Scientist: Which surface does this nanobody cover? The target is a putative candidate secreted effector protein from Blumeria graminis f. sp. hordei.

Target sequence: MKFSNTASIATLAGLSLLMPAVYGKLMYECWDSTRFEIETIRYYALHASPENTTVLDPTYDDGKIYGVFHFTKSVNSKENKYSVQTVEKEPFIRLFDMTSLARECHIRDLND

Starting binder: EVQLVESGGGLVQAGGSLRLSCVASGIIFSLKFMAWYRQPPGNERDWVATIFGDSTRYADSVKGRFTVSRDNAKNTLYLQMNSLEPEDTATYYCWDVLLGIWGQGTLVTVSS

Backbone model:
């Protein structure tokens, strides 16, 4: 992702840790509307490791994947599977719903 | 509470060198993935360098001139800037990728 919205998001995200009322609540949102707090995904990213990578994990054409962490969550009485990647270029952390075909989840600004 | 504080900025002539420091305070468990950004006057914040574990990466505009390093004993991230040019004039920020926090910045002015 060339210049990504990271400069704007990173600036607001940095301010939101100190001034959360400056903008809405940032969360990861997957295609089925499942949501994760940013801090939860960052915690999983802390535990990402290259030896966790499988052939099912998405590739990253823009550079190196530093590590992967897999986790599950029960959604509507079904077990969903997820993959967190740490990558060398912005936005540095990618989240995927892996339950069927890998689908990237994206950060959304959810105004409360 | 974790805080990042940059220092070491100042006025320097073209061709000169500066070493910036970013000191982390509070409970530190994620200095593993750190970045330097800079914001030239009147411009957006640009990525400069990343360190992940022992792996480093640099923007093309600074390769060979800038070096990022980390001293875990001092909870400090460094940016050694050599062969400075007027276009390197900016406020420099460190960023902890996994905590999602920014420092307050340190100004570097490179005069011709």
């Amino acid at each position: 992702m060339k210049f990504s919205n990271t400069a704007s998001i990173a600036t607001l995200a940095g301010l939101s840790l100190l001034m959360p009322a400056v903008y809405g609540k940032l969360m990861y949102e997957c295609w089925d509307s499942t949501r994760f707090e940013i801090e939860t995904i960052r915690y999983y990213a802390l535990h990402a490791s290259p030896e966790n990578t499988t052939v099912l994990d998405p590739t990253y054409d823009d550079g190196k994947i530093y590590g992967v962490f897999h986790f599950t969550k029960s959604v509507n009485s079904k077990e969903n599977k997820y993959s967190v990647q740490t990558v060398e270029k912005e936005p540095f952390i990618r989240l995927f719903d892996m339950t069927s075909l890998a689908r990237e989840c994206h950060i959304r600004d959810l105004n409360d | 509470e974790v805080q990042l504080v940059e220092s070491g900025g100042g006025l320097v002539q073209a061709g000169g060198s500066l070493r910036l420091s970013c000191v982390a305070s509070g409970i530190i468990f994620s200095l593993k993935f750190m970045a330097w950004y800079r914001q030239p006057p009147g411009n957006e914040r640009d990525w400069v360098a990343t360190i992940f574990g022992d792996s480093t990466r640099y923007a093309d505009s600074v390769k060979g001139r800038f070096t990022v390093s980390r001293d875990n004993a001092k909870n400090t991230l460094y940016l050694q800037m050599n062969s400075l040019e007027p276009e390197d004039t900016a406020t420099y920020y460190c960023w902890d990728v996994l905590l999602g926090i920014w420092g307050q910045g340190t100004l570097v002015t490179v005069s011709s």

Colleague: It covers a patch of aromatic rings, a charged loop and a helix. Numbering sequentially along each chain, binder F33 meets target Y66 and F92, binder Y37 and R57 reach the loop at E88 to E90, and binder L98 rests on the helix at A45 and L46. The structures and every shift in binding are computed, with no measurement to confirm them.

Scientist: Binder S55 grazes target Y66, and binder V97 rests on target F92. If I introduce S55N and V97I, does binding go down?

Colleague: Yes, it is predicted to drop, and no reliable pose emerges. Both side chains grow, so crowding is plausible, but neither change is isolated.

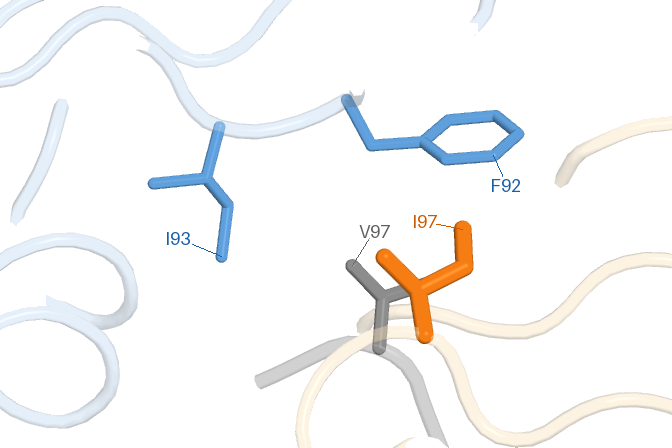
V97I beside target F92 and I93, with the old side chain gray, the new one orange and target residues blue. Only one of the repeated predictions is pictured each time, with dashes for its possible hydrogen bonds; the text goes by what most predictions agree on, which may be fewer bonds.

Scientist: Binder T50 only brushes target F92. Following T50N with V97I, how does the design compare with the template, our best so far?

Colleague: It is predicted to bind far worse, with no dependable placement. Asparagine lacks threonine's methyl group, which may matter near a ring, though V97I could also contribute.

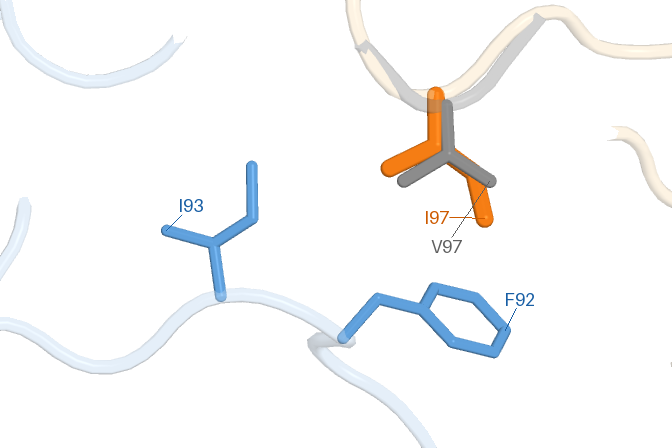
V97I near target F92 and I93, laid onto the earlier design's pose.

Scientist: What happens when the binder carries L98F, replacing the CDR3 leucine on target A45 and L46?

Colleague: Predicted binding improves, and this becomes the template. F98 keeps those contacts and reaches target T86, while the pose shifts and binder W102 leaves target G14. The broader ring probably covers this nonpolar patch more fully.

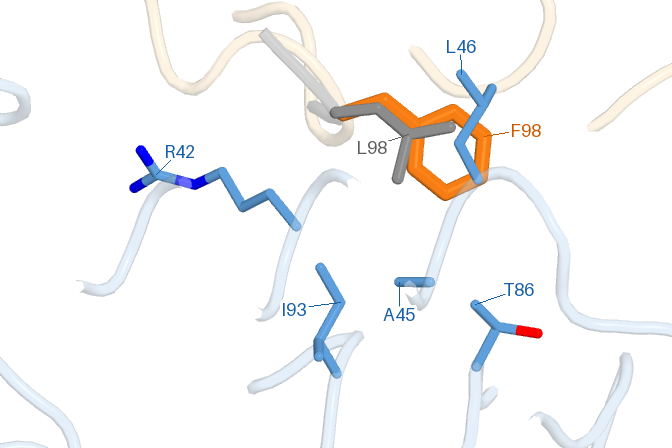
L98F among target R42, A45, L46, T86 and I93.

Scientist: In CDR1, F33 lies against target Y66 and F92. Does F33Y enhance binding?

Colleague: No, it sharply reduces predicted binding, leaving the pose uncertain. Perhaps the added hydroxyl finds no partner in this template's arrangement.

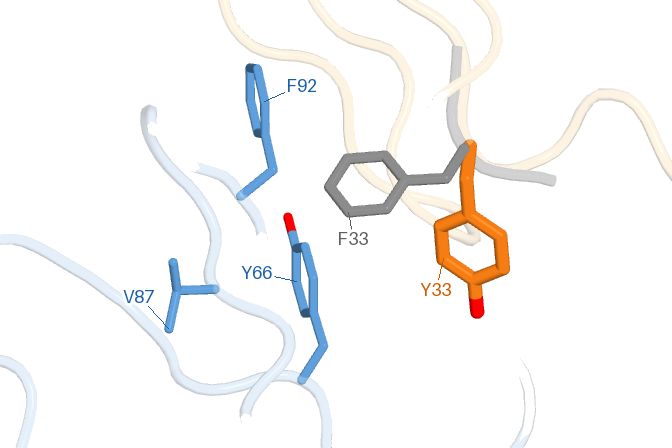
F33Y near target Y66, V87 and F92, laid onto the earlier design's pose.

Scientist: Binder K32 has no steady contact, and R57 lies against target E88 and K89, close to the lysine's like charge. If I introduce K32M, F33Y and R57S together, does binding go down?

Colleague: No, it is predicted to go up, and all three enter the template. M32 meets target L46, and S57 hydrogen-bonds to target Y66 and E88. Y33 nestles among target Y66, T86, F92 and I93, hydrogen-bonding to the backbone of V87 and F92.

The pose shifts, too: binder A35 and Y37 gain target F92, and W47 gains E88, while Y37 loses E90 and F98 loses T86. Removing two positive charges and the bulky arginine may allow a seating that suits tyrosine, but the credit belongs to the combination.

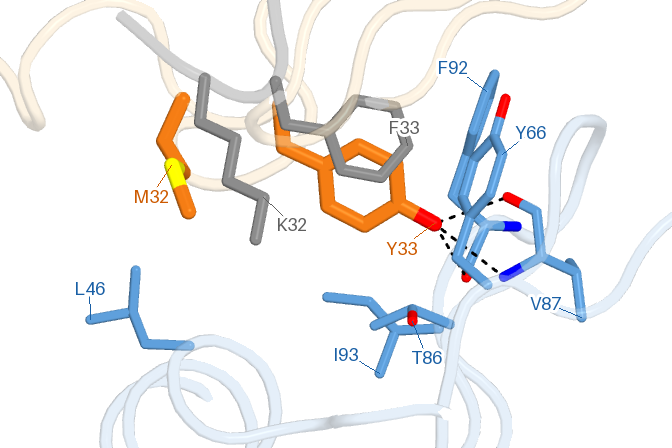
F33Y and K32M with target L46, Y66, T86, V87, F92 and I93.

Scientist: G100 in CDR3 skims target I9 and R42. Following G100K, how does the binder compare with the template?

Colleague: It is expected to bind much worse and cannot be placed reliably. An uncompensated positive charge near target R42 could be responsible.

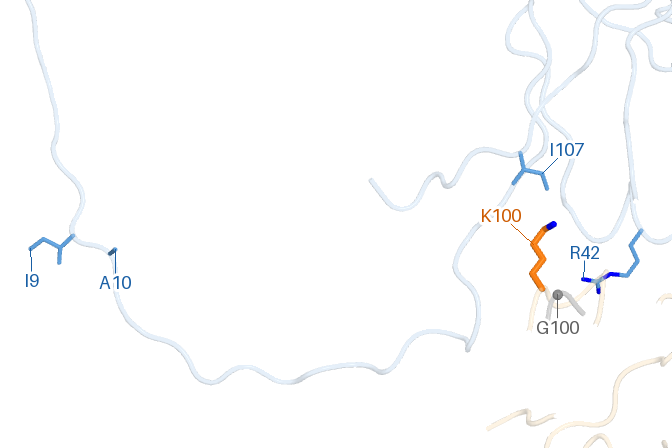
G100K near target I9, A10, R42 and I107.

Scientist: Its neighbour L99 just reaches target R42. What happens with L99E?

Colleague: Predicted binding deteriorates. The pose moves, and E99 still only grazes R42. The glutamate probably pays for approaching the interface without gaining a salt bridge.

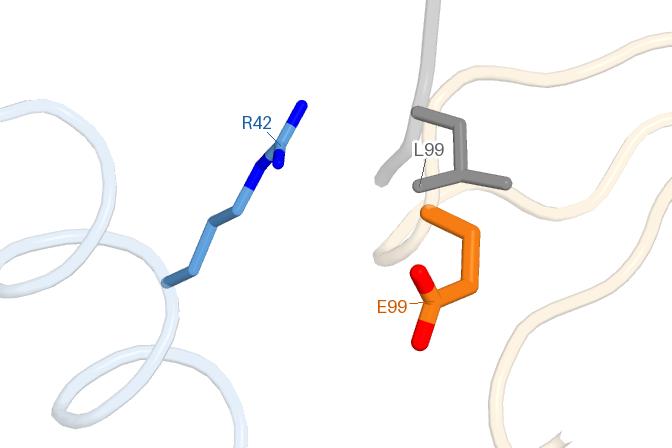
L99E beside target R42.

Scientist: Does combining L99E and G100K, at those two lightly touching positions, enhance binding?

Colleague: Yes, the prediction improves, and the template takes both. In a shifted pose, E99 forms a salt bridge with target R42, while K100 brushes target I107. Each change hurts alone, so I infer that lysine helps position the loop or balance its charge, letting glutamate engage.

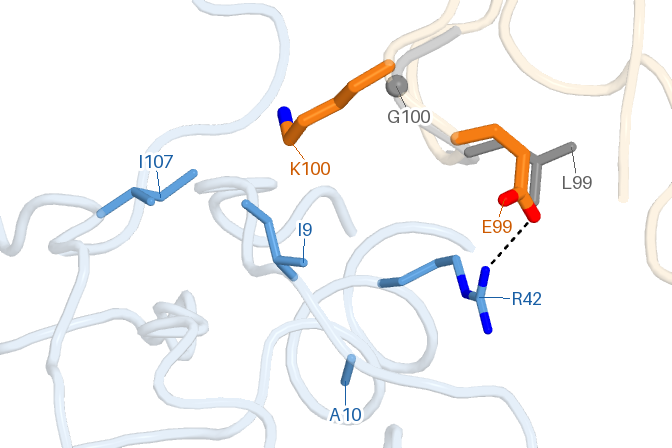
G100K and L99E with target I9, A10, R42 and I107.

Scientist: S55 in CDR2 now rests against target Y66. If I introduce S55D, does binding go down?

Colleague: Yes, it drops steeply in the prediction, with no trustworthy pose. A charged carboxylate may be costly to strip of water against that ring.

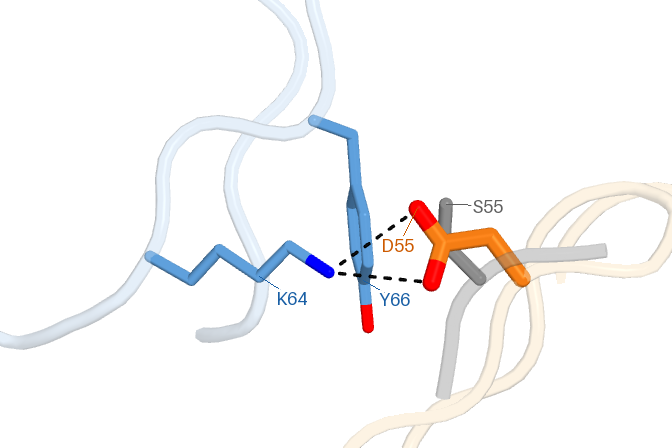
S55D near target K64 and Y66.

Scientist: Binder Y33 bonds to the target backbone, F52 lies on target Y66 and T86, and S57 bonds to Y66 and E88. Following Y33F, F52M and S57R, how does the design compare?

Colleague: It is predicted to bind far worse than the template, and its placement is unresolved. Two hydrogen-bonding hydroxyls and a ring disappear, and a positive charge returns near target K89. Any of these could matter.

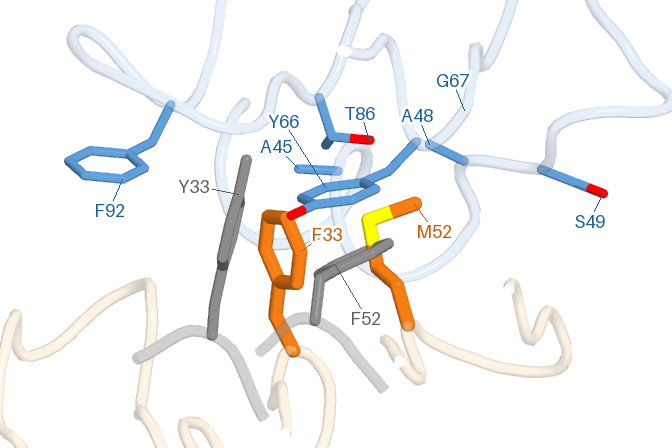
Y33F and F52M near target A45, Y66, T86 and F92.

Scientist: Binder V97 now contacts target F92 and I93. What happens with V97Y?

Colleague: Modelled binding deteriorates greatly, and no convincing complex forms. Tyrosine is likely too large for the space valine fills.

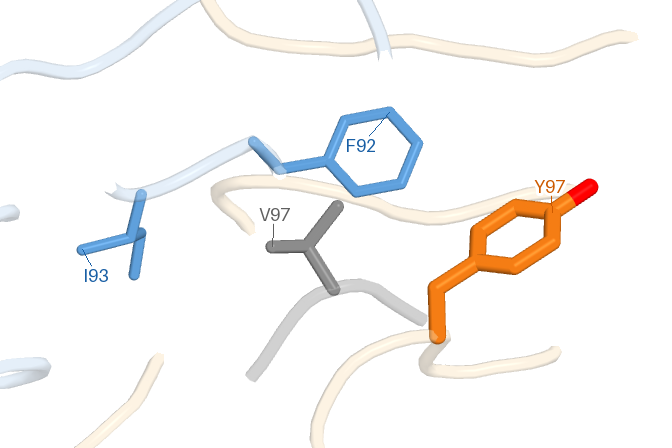
V97Y beside target F92 and I93.

Scientist: Binder F98 now sits among target R42, A45, L46 and I93. Does F98S enhance binding?

Colleague: No, it greatly reduces predicted binding, and the pose becomes unreliable. A small polar serine presumably leaves that largely greasy hollow unfilled.

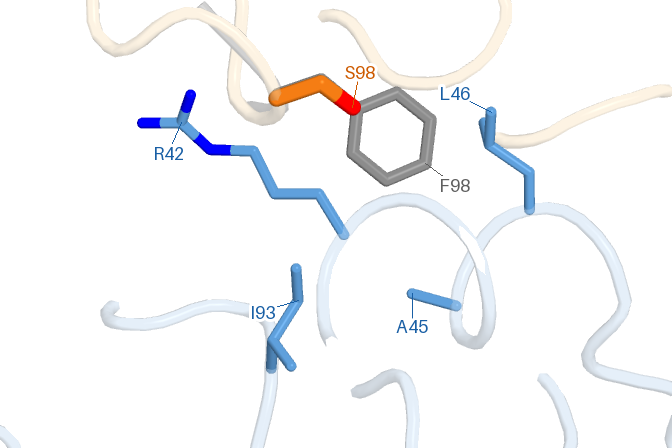
F98S among target R42, A45, L46 and I93.

Scientist: And if I introduce F98M in the same hollow, does binding go down?

Colleague: Yes, it is predicted to drop, though less than with serine. M98 keeps target R42, L46 and I93 and adds a backbone hydrogen bond to R42, but its A45 contact and binder E99's salt bridge are lost. A flexible nonpolar chain seems only a partial substitute for the ring.

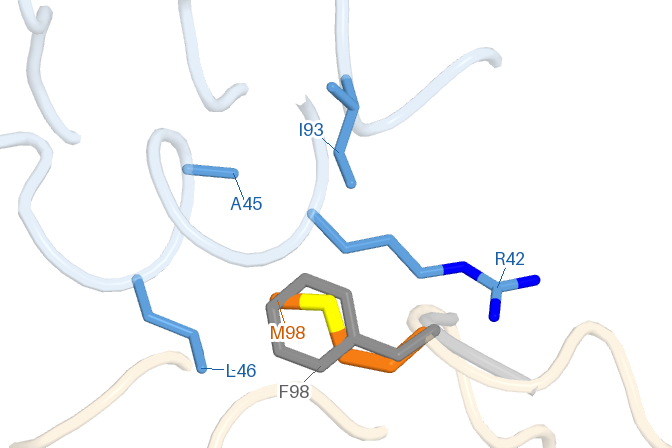
F98M among target R42, A45, L46 and I93.

Scientist: Following F52L, at the CDR2 ring touching target Y66 and T86, how does the binder compare with the template?

Colleague: It is expected to bind far worse, without a settled pose. Leucine is also hydrophobic, so phenylalanine's size or flat face probably matters.

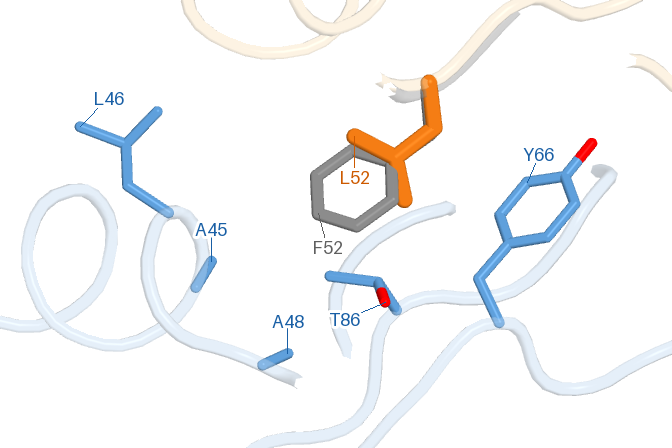
F52L near target A45, L46, Y66 and T86, laid onto the earlier design's pose.

Scientist: What happens when F52M replaces that ring and K100G removes the lysine brushing target I107?

Colleague: Predicted binding deteriorates sharply, with no credible placement. The ring's loss may hurt, and so may leaving binder E99 without its neighbouring lysine. This design cannot separate the two.

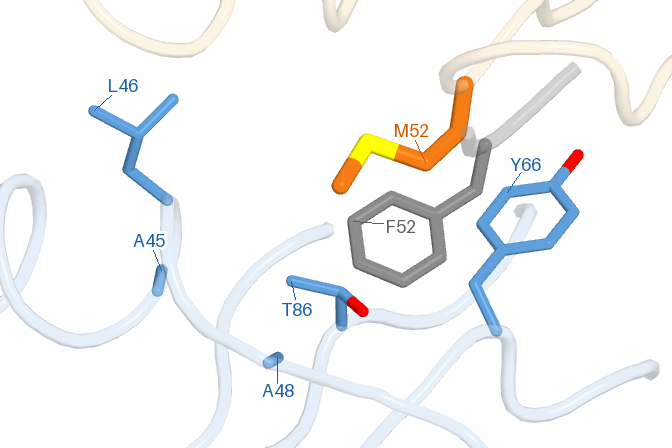
F52M near target A45, L46, A48, Y66 and T86.

Scientist: Binder T50 now touches target Y66, E88 and F92 and hydrogen-bonds to E88's backbone. Does T50N alone enhance binding?

Colleague: No, it strongly reduces predicted binding. N50 keeps the hydrogen bond but loses the close packing. The pose shifts, binder Y33 loses its bond to target F92 and its contact with I93, and binder A35 leaves F92. Threonine's compact, branched shape apparently helps seat its neighbours.

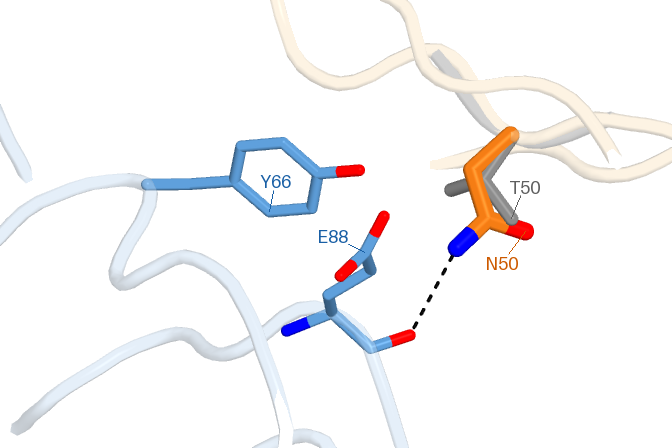
T50N beside target Y66 and E88, with the old binder laid onto the new pose.

Scientist: Binder Y33 lies among target Y66, T86, F92 and I93, and F98 lies against the helix. If I introduce Y33A and F98L, does binding go down?

Colleague: Yes, it is predicted to fall steeply, and the binder finds no clear position. Shrinking both rings probably leaves gaps, and alanine cannot supply tyrosine's side-chain hydrogen bonds.

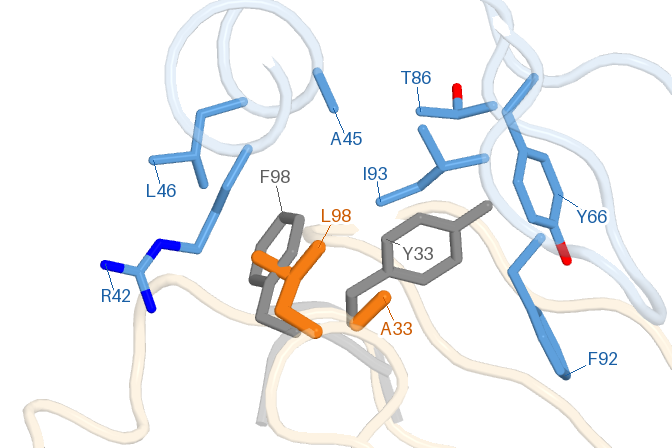
F98L and Y33A near target R42, L46, Y66, F92 and I93, laid onto the earlier design's pose.

Scientist: Y33 and F52 both contact target Y66 and T86. Following Y33F and F52H, how does the binder compare with the template?

Colleague: It is predicted to bind much worse. F33 keeps the packing but loses the bonds to the target backbone at V87 and F92. H52 keeps its contacts and hydrogen-bonds to the backbone of target A45, while binder E99's salt bridge disappears. The lost polar links may outweigh the new one, though neither change is isolated.

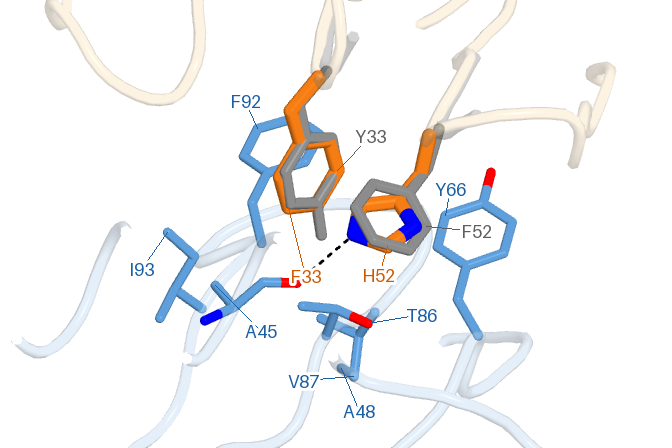
Y33F and F52H with target A45, Y66, T86, V87, F92 and I93.

Scientist: Binder Y33, S55 and S57 all engage target Y66, and S57 also bonds to E88. What happens with Y33T, S55P and S57L?

Colleague: Predicted binding deteriorates severely, and no firm pose remains. Threonine likely falls short of tyrosine's partners, proline may distort CDR2, and leucine's side chain cannot hydrogen-bond. Their separate effects are unknown.

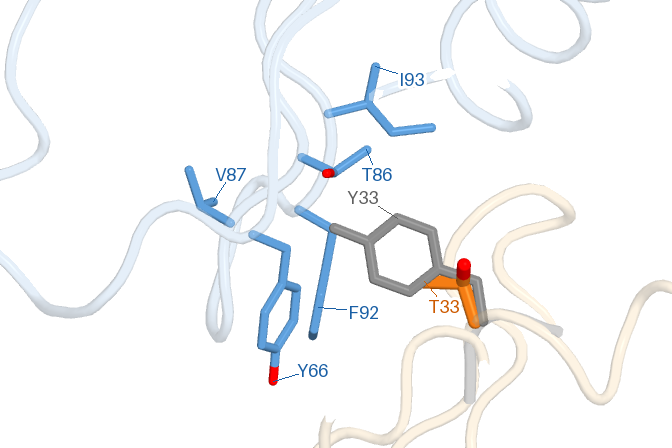
Y33T near target Y66, T86, V87, F92 and I93, laid onto the earlier design's pose.

Scientist: Which design comes out best overall?

Colleague: The template carrying K32M, F33Y, R57S, L98F, L99E and G100K. It is predicted to bind far better than the start, with a confidently modelled interface.

Its sequence: EVQLVESGGGLVQAGGSLRLSCVASGIIFSLMYMAWYRQPPGNERDWVATIFGDSTSYADSVKGRFTVSRDNAKNTLYLQMNSLEPEDTATYYCWDVFEKIWGQGTLVTVSS

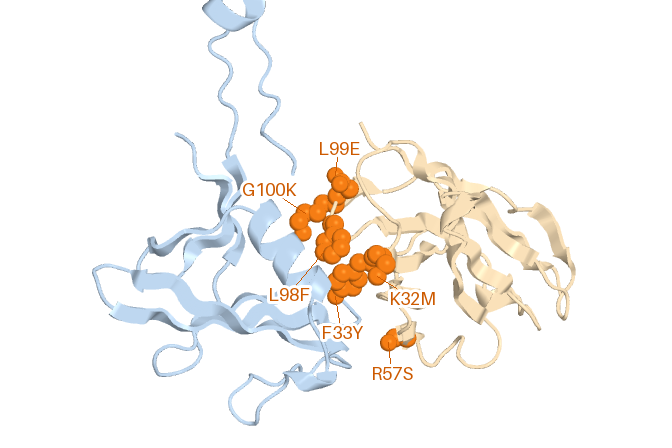
The whole final complex, with the target pale blue, the binder pale orange and side chains that differ from the start as orange spheres.

Scientist: So what does this target want from a binder?

Colleague: The predictions favor close coverage of target Y66, F92 and I93 and the helix around L46, secured by a few polar links. On the binder, that means phenylalanine at 52 and 98, compact threonine at 50 and valine at 97, and a small uncharged residue at 55.

Other preferences come as sets. Y33 bonds to the target backbone in the company of M32, which covers target L46, and S57, which bonds to Y66 and E88. E99 bridges to target R42 when K100 accompanies it.

The predictions argue against giving up the phenylalanine rings, putting bulk at 97, an acid at 55 or asparagine at 50, and splitting those sets. Here, a change that hurts alone can help alongside suitable neighbours.